Fitting a nanobody to a Leptolyngbya response regulator

How does a binder grip a surface where acidic and basic side chains lie among exposed nonpolar ones? Covering the nonpolar groups is favorable, but taking water from a charge is costly unless a partner replaces it. This is the problem posed by a patch of helices and loops on our target, a response regulator transcription factor from an unclassified Leptolyngbya. Every structure and binding outcome here is computed rather than measured.

Target sequence: MAAILVIEDEQNIAKLIKRCLEESEGHRCHLAPTGRNGLELFEQVAPDAVVLDLMLPDINGREVCERIRESSFRRAKLPPAIVMLSAKDSPADRAIGYDVGANVYLCKPFEPQELAACLRAQLRQRRHLFEREQSKVISTPHFQIDPEQRVARMRCSFTQVWHPLDLSSLELNLLTTLASRSNRVWSRSQLIDQVWDLGSGVSERSVDSVIKRLRAKIFPEGDRFIRTIPGVGYKFEDVAEHD

Starting nanobody: QVQLVESGGGLVQAGGSLRLSCAVSGRTLSSLNTGWFRQAPGKEREFVAGISGSSGSTYVADSAKGRFTISRDNAKNSVYLQMDSLKPEDTALYYCAATEPRSSSSSSVDSRPKYWGQGTQVTVSS

Backbone model:
Amino acid sequence: MAAILVIEDEQNIAKLIKRCLEESEGHRCHLAPTGRNGLELFEQVAPDAVVLDLMLPDINGREVCERIRESSFRRAKLPPAIVMLSAKDSPADRAIGYDVGANVYLCKPFEPQELAACLRAQLRQRRHLFEREQSKVISTPHFQIDPEQRVARMRCSFTQVWHPLDLSSLELNLLTTLASRSNRVWSRSQLIDQVWDLGSGVSERSVDSVIKRLRAKIFPEGDRFIRTIPGVGYKFEDVAEHD
Amino acid sequence: QVQLVESGGGLVQAGGSLRLSCAVSGRTLSSLNTGWFRQAPGKEREFVAGISGSSGSTYVADSAKGRFTISRDNAKNSVYLQMDSLKPEDTALYYCAATEPRSSSSSSVDSRPKYWGQGTQVTVSS
Repeated sequence: MAAILVIEDEQNIAKLIKRCLEESEGHRCHLAPTGRNGLELFEQVAPDAVVLDLMLPDINGREVCERIRESSFRRAKLPPAIVMLSAKDSPADRAIGYDVGANVYLCKPFEPQELAACLRAQLRQRRHLFEREQSKVISTPHFQIDPEQRVARMRCSFTQVWHPLDLSSLELNLLTTLASRSNRVWSRSQLIDQVWDLGSGVSERSVDSVIKRLRAKIFPEGDRFIRTIPGVGYKFEDVAEHD
Repeated sequence: QVQLVESGGGLVQAGGSLRLSCAVSGRTLSSLNTGWFRQAPGKEREFVAGISGSSGSTYVADSAKGRFTISRDNAKNSVYLQMDSLKPEDTALYYCAATEPRSSSSSSVDSRPKYWGQGTQVTVSS
């Protein structure tokens, strides 16, 4: 299920699109009959995709598309997929649509199932981009950490052999957080916010306890890779041996 | 490769003015959406102003509206931020940022900021 914003002034077309996408795809559709109403609803809903008619009664659909892309730039947030609808099908019209940031340009008349399939493909691509951003494998000279599979491996500096680390969920989350931003110093309160559930009531002493256990499981010595910064917190530091 | 280099920061009295410059290389400005962000110590980076590559349209954060103006010179491939009526709360490290509005892939678009400068410090004294 995804949130879809449909910006289309023709009520019959908008209702047809909504019915198709909700019934065949299980999406939640929001309808806007004008470009300005669409932009307002865009900010309120934060949709995963936008179906955007080029010809709107108040502002050009190209301008609406441009405003939506500006919002993603301004907010630094994952942009929606945009499918532009138009009766115009010249190569020049298509080029202009893509230049302002449309993912797909679909000509009227279209089959509702064609739009549904197009959105499914675009939403799948957007989901893959989001997942890659959120679930990156972290590789450093002595560590490989896969947060999605919830495993970590370490290379022994002496033997050069990789071996798995037997970490608890908290230890893995803490190592993942530290290693995600190598050489960043994390305060104990920042680590609580990132690693423990909100409102858990965890004290800063609990952070120190998990750090101690994590260091004990890391070979070679955990103090080398997980550094205490006195009066500030902890950081992860992993540099290659002489190359 | 796109590179952004900011300049024009400095120390200025409250109520004063400053003009920041961002020199862009590697791509033409008309092919990039560009803008300015700022970050005060201990705070999250926030948007200040942007300019759309294809249309040249500008947009400014509410906190800067009426005081800051973004512009560009396509011949010099540079983006400018004119800052007037400066306040102590405008003190921050100012970053130039850019992205392509169109992906290199025909069906993929990521309009978030992709290229960042190193920043220029603006300090406004009371």

Numbering runs sequentially along each chain, without an antibody scheme. At the start, binder F37, F47, T99 and P113 gather around target F73, the CDR2 loop meets target E66 and E70, and CDR3 supplies most other contacts. Each candidate mutates the working design, meaning the best binder so far, and is compared with it.

Candidate 1. Does G35N with V109T make the binder stick better? Prediction: no, binding is much worse. G35 in CDR1 grazes target F73, while V109 in CDR3 rests against target R69 and N103. Both mutations add polarity, but the candidate has no reliable modelled placement, and neither can be blamed alone. We keep the starting design.

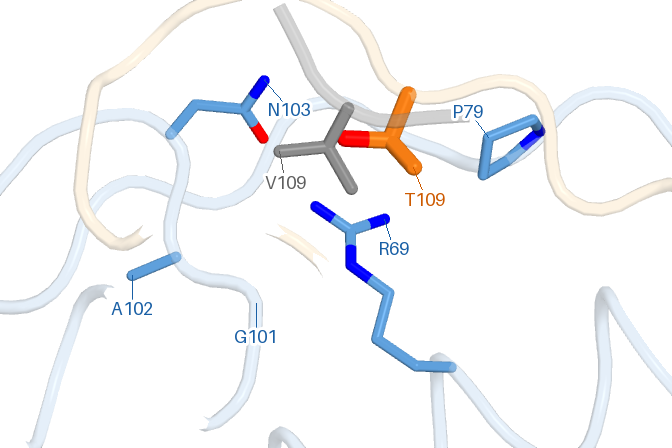
V109T laid onto the earlier pose, with the old side chain gray, the new one orange and target residues, including R69 and N103, blue. Each close-up shows one of several predicted models, with close polar atoms joined by dashes; some don't hold up in repeat predictions, and the text doesn't count them.

Candidate 2. Can we order S52V with R112V without losing binding? Prediction: no, binding likely drops sharply. S52 in CDR2 touches target E66 and hydrogen-bonds to E70. R112 in CDR3 lies along the target loop from A76 to P79 and forms a salt bridge with E133. Valine's side chain can make neither polar interaction, which may explain why no dependable complex emerges.

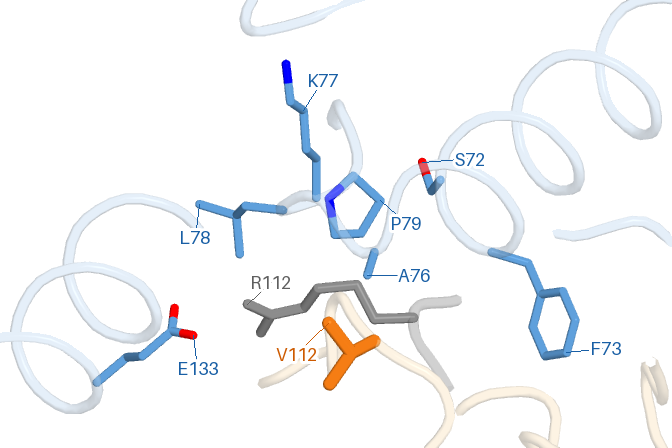
R112V overlaid on the earlier pose, beside target A76 to P79 and E133.

Candidate 3. Should we expect V109T with S111R to leave binding intact, or change it? Prediction: change it, for the better. In CDR3, T109 trades valine's packing against target R69 and N103 for a backbone hydrogen bond to R69 and contact with G101. R111 keeps serine's contact with target R69, adding a salt bridge to E66, a hydrogen bond to the V100 backbone and a backbone-to-backbone bond with F73. Arginine's reach and charge plausibly help, though this comparison cannot separate the mutations. The binder shifts: its S52 and S55 lose contacts with target E66, and its Y59 eases off E70. Meanwhile binder N33, R102 and D110 gain target F73, E66 and P79, respectively. Both mutations enter the working design.

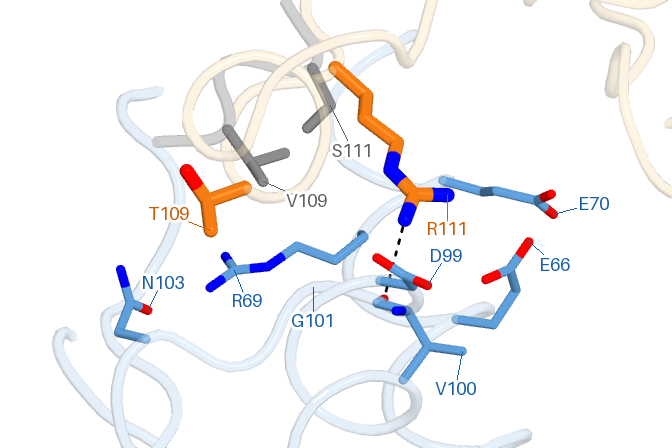
S111R and V109T near target E66, R69, V100 and G101, with the old binder laid onto the new pose.

Candidate 4. Is the Y59F, T109L variant a stronger or weaker binder? Prediction: far weaker. Y59 in CDR2 skims target E70 and R74, whereas F59 skims only R74. L109 touches target R69 and G101 but lacks the earlier backbone hydrogen bond, and binder R112 slips off target P79 as the pose moves. Leucine's bulk may displace CDR3, although the lost tyrosine hydroxyl could also matter. Neither mutation stays.

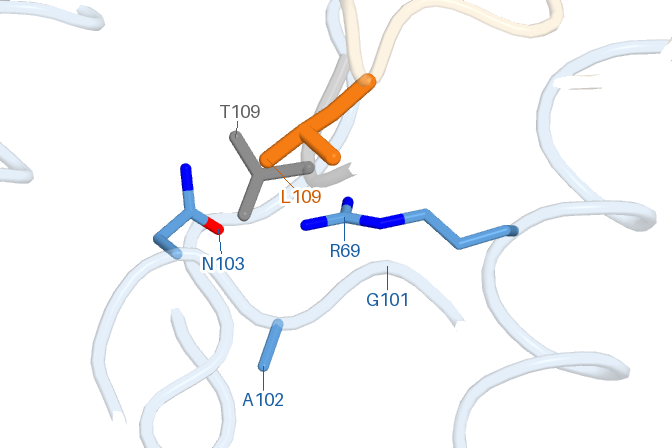
T109L beside target R69, G101, A102 and N103.

Candidate 5. Does G35N alone make the binder stick better? Prediction: yes, it improves binding. Like glycine, N35 only brushes target F73, so its own contacts do not explain the gain. A shift in pose may: framework F37 now reaches target R74 and A76, and framework E44 forms a salt bridge with target K77. In exchange, binder N33 and T99 release target F73, and binder R102 loses its bridge to E66. G35N joins the working design, which now differs from candidate 1 only by S111R, isolating that arginine's value in this background.

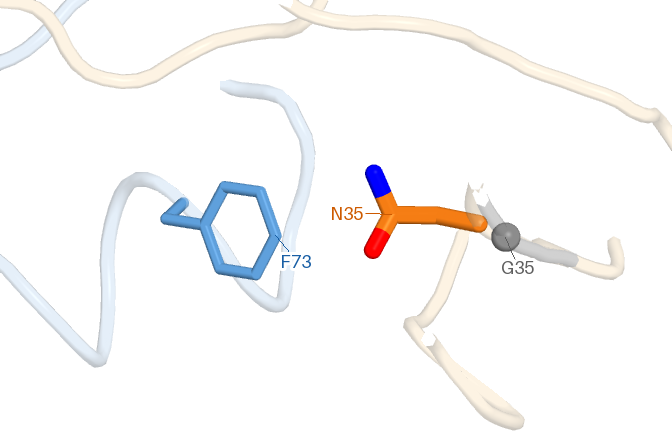
G35N beside target F73, with the old binder laid onto the new pose.

Candidate 6. Can we order D110W without losing binding? Prediction: no, binding likely falls steeply. D110 in CDR3 sits against target P79, whereas tryptophan lies against target R69, E70 and F73. The large ring appears to pull the binder out of position, since its F37 loses target R74 and its T109 loses G101 and N103. New contacts need not repay the ones they disrupt, and we retain aspartate.

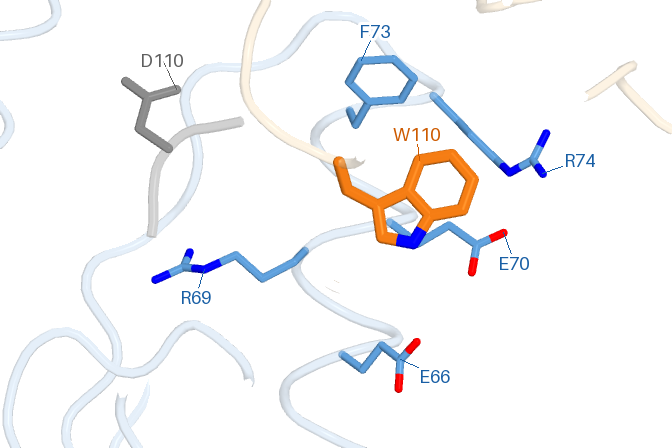
D110W near target R69, E70 and F73, with the old binder laid onto the new pose.

Candidate 7. Should D110Q with R111K leave binding intact, or change it? Prediction: change it, much for the worse, with no trustworthy pose. Glutamine removes the negative charge beside target P79. Lysine stays positive but lacks arginine's branched hydrogen-bonding head, so it may fail to engage target E66 and V100 together. Either mutation could be responsible, and both are dropped.

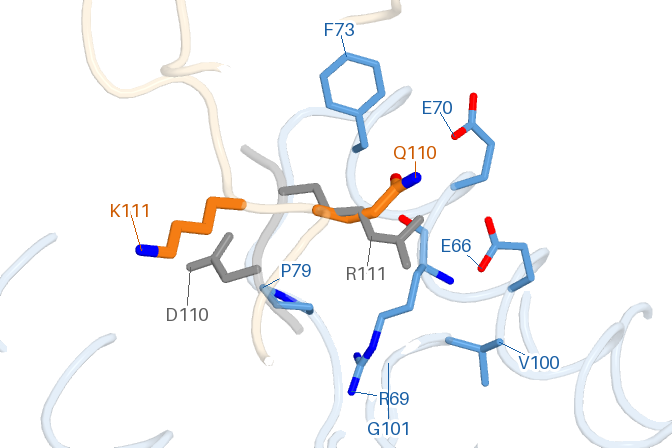
R111K and D110Q overlaid on the earlier pose, near target E66, P79 and V100.

Candidate 8. Is the N35G, D110P variant stronger or weaker than the working design? Prediction: much weaker, without a reliable placement. Restoring glycine near target F73 makes this candidate 3 plus D110P, which points to proline. Its ring may distort CDR3 where aspartate meets target P79. The working design stands.

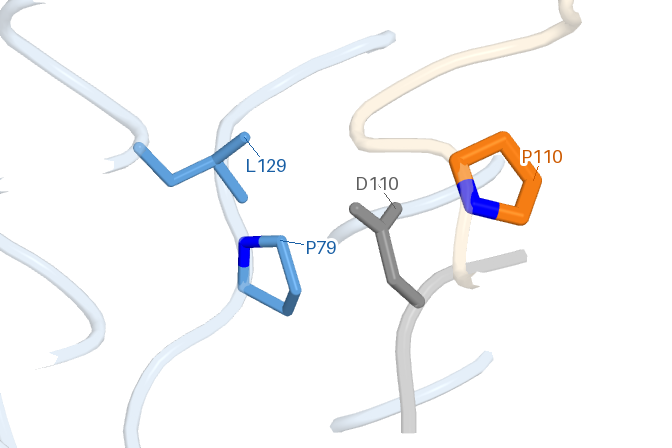
D110P overlaid on the earlier pose, near target P79 and L129.

Candidate 9. Does R111L help the binder hold the target? Prediction: no, binding is far worse, and no convincing complex forms. Leucine might still lean on target R69, but its side chain cannot pair with E66 or hydrogen-bond to V100. This single mutation suggests that nonpolar packing is insufficient here, so arginine stays.

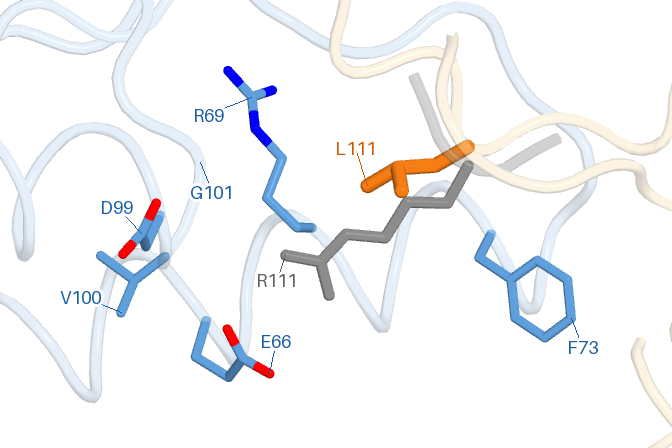
R111L overlaid on the earlier pose, near target E66, R69 and V100.

Candidate 10. Can we order D110L with R111I and keep our binding? Prediction: no, a large loss is likely. Two charged residues, facing target P79 and E66 respectively, become hydrocarbons, and the pose is unresolved. Losing arginine's polar bonds could suffice, leaving the effect of D110L unknown. We keep neither.

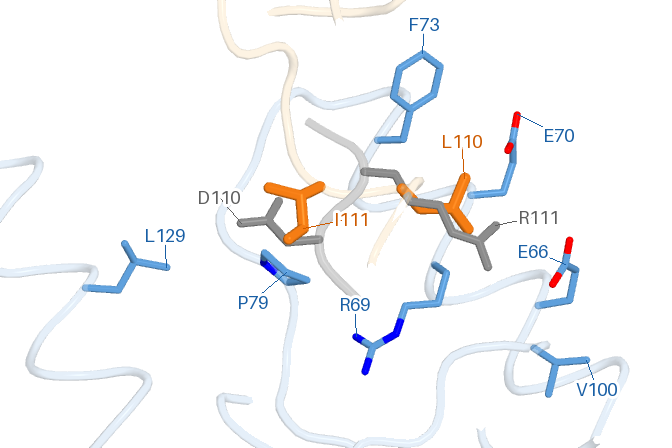
R111I and D110L overlaid on the earlier pose, near target E66, R69 and P79.

Candidate 11. Should we expect N35E to preserve binding, or change it? Prediction: change it, greatly for the worse. N35 makes only glancing contact with target F73, and E35 cannot be placed reliably, so contacts offer no explanation. Perhaps a longer, charged side chain is poorly accommodated near that ring. Asparagine remains.

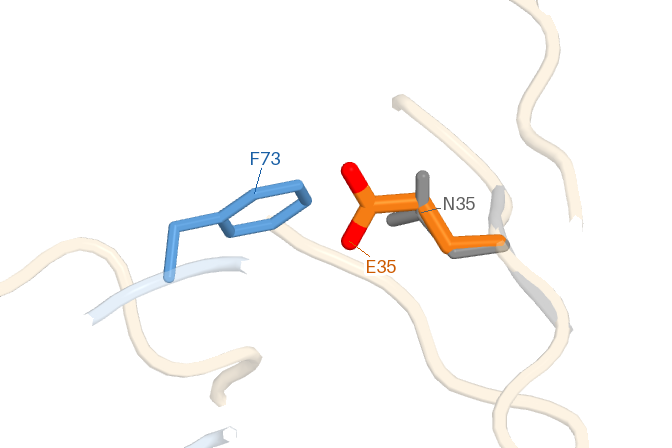
N35E overlaid on the earlier pose, beside target F73.

Candidate 12. Is the R112A variant a stronger or weaker binder? Prediction: far weaker, with no settled pose. Alanine presumably cannot span the target loop from A76 to P79, and it offers no charge to E133. Packing and charge are removed together, so we cannot rank them. R112 stays.

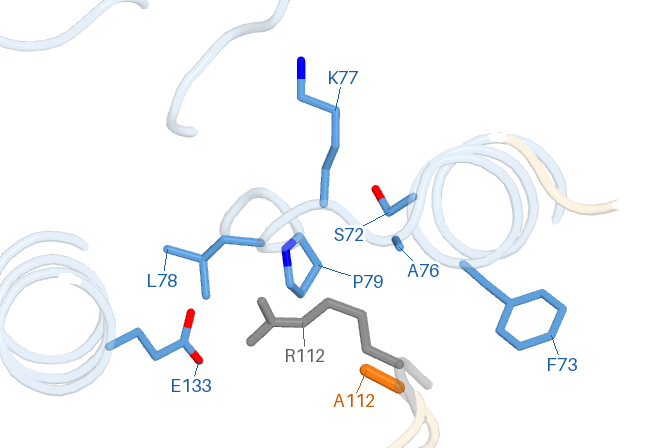
R112A overlaid on the earlier pose, beside target A76 to P79 and E133.

Candidate 13. Does S31R with R111T make the binder stick better? Prediction: no, binding is much worse, and the placement is uncertain. S31 in CDR1 has no consistent target contact, while threonine lacks the length and charge with which R111 reaches target E66 and V100. R111T is the likelier cause, though S31R is not tested alone. Both are set aside.

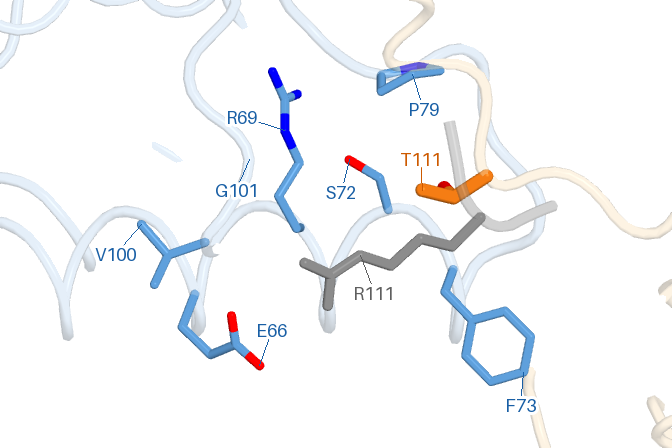
R111T overlaid on the earlier pose, near target E66, R69 and V100.

Candidate 14. Can we order R112F without sacrificing binding? Prediction: no, binding likely drops heavily. Phenylalanine offers bulk to the target loop but no salt bridge to E133, and no credible pose results. Size alone seems unable to replace arginine's flexible stem and charged tip. The working design is unchanged.

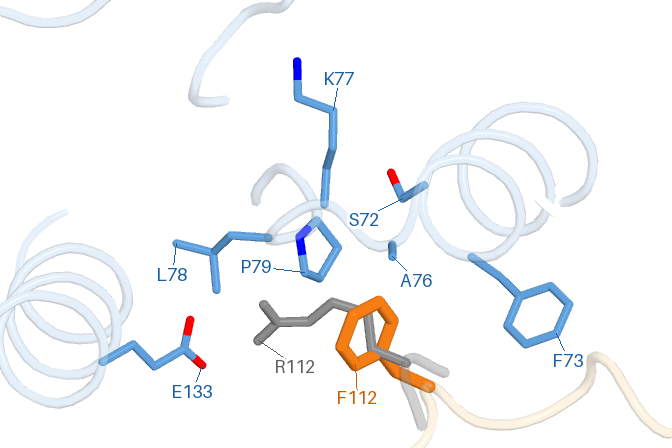
R112F overlaid on the earlier pose, beside target A76 to P79 and E133.

Candidate 15. Should R111Y with R112N leave binding intact, or change it? Prediction: change it, far for the worse, with no dependable placement. Both replacements can hydrogen-bond, but neither can form the salt bridges to target E66 and E133, a plausible reason for the loss. We retain both arginines.

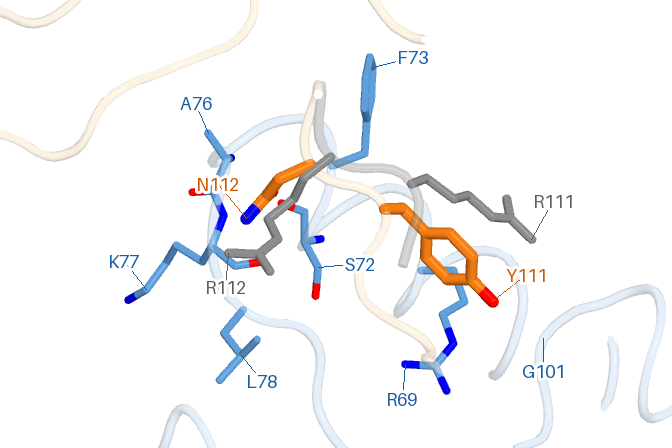
R111Y and R112N overlaid on the earlier pose, near target R69, F73 and A76 to L78.

Candidate 16. Is the S108H, R112E variant stronger or weaker? Prediction: much weaker, and its pose is unresolved. S108 in CDR3 hydrogen-bonds to the backbone of target Y98, where histidine may fit poorly. R112E reverses the charge facing target E133 and probably invites repulsion. Their effects cannot be separated, and neither is kept.

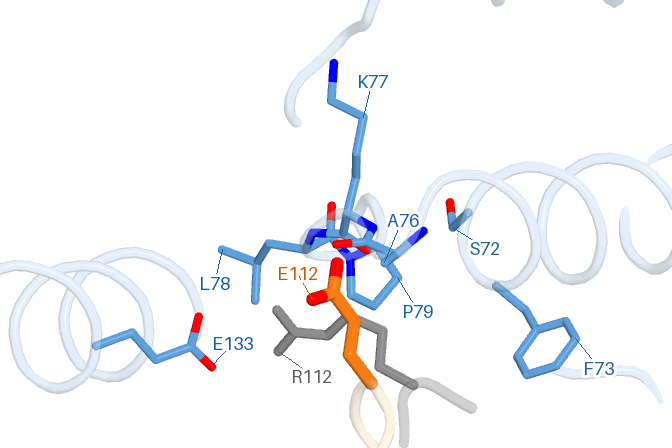
R112E overlaid on the earlier pose, beside target A76 to P79 and E133.

The best design overall is candidate 5, carrying G35N, V109T and S111R. Its interface is confidently modelled, and it is predicted to bind far better than the start.

Final sequence: QVQLVESGGGLVQAGGSLRLSCAVSGRTLSSLNTNWFRQAPGKEREFVAGISGSSGSTYVADSAKGRFTISRDNAKNSVYLQMDSLKPEDTALYYCAATEPRSSSSSSTDRRPKYWGQGTQVTVSS

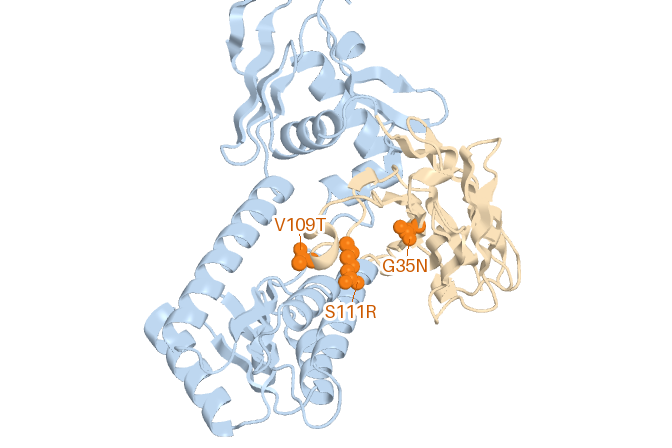
The whole final complex, with the target pale blue, the binder pale orange and the side chains changed from the start as orange spheres.

What, then, does this target want? The predictions favor neighboring arginines in CDR3: R111 to reach target E66 and the V100 backbone, and R112 to lie along the target's A76 to P79 loop and pair with E133. They favor compact polar residues just before these, with binder S108, T109 and D110 meeting target Y98, G101 and P79, respectively. Binder F37, F47 and P113 provide nonpolar cover for target F73, while framework E44 pairs with target K77. At binder position 35, asparagine is preferred once R111 is present. The predictions argue against glutamate there, against tryptophan or proline at 110, and against every tested replacement of either arginine.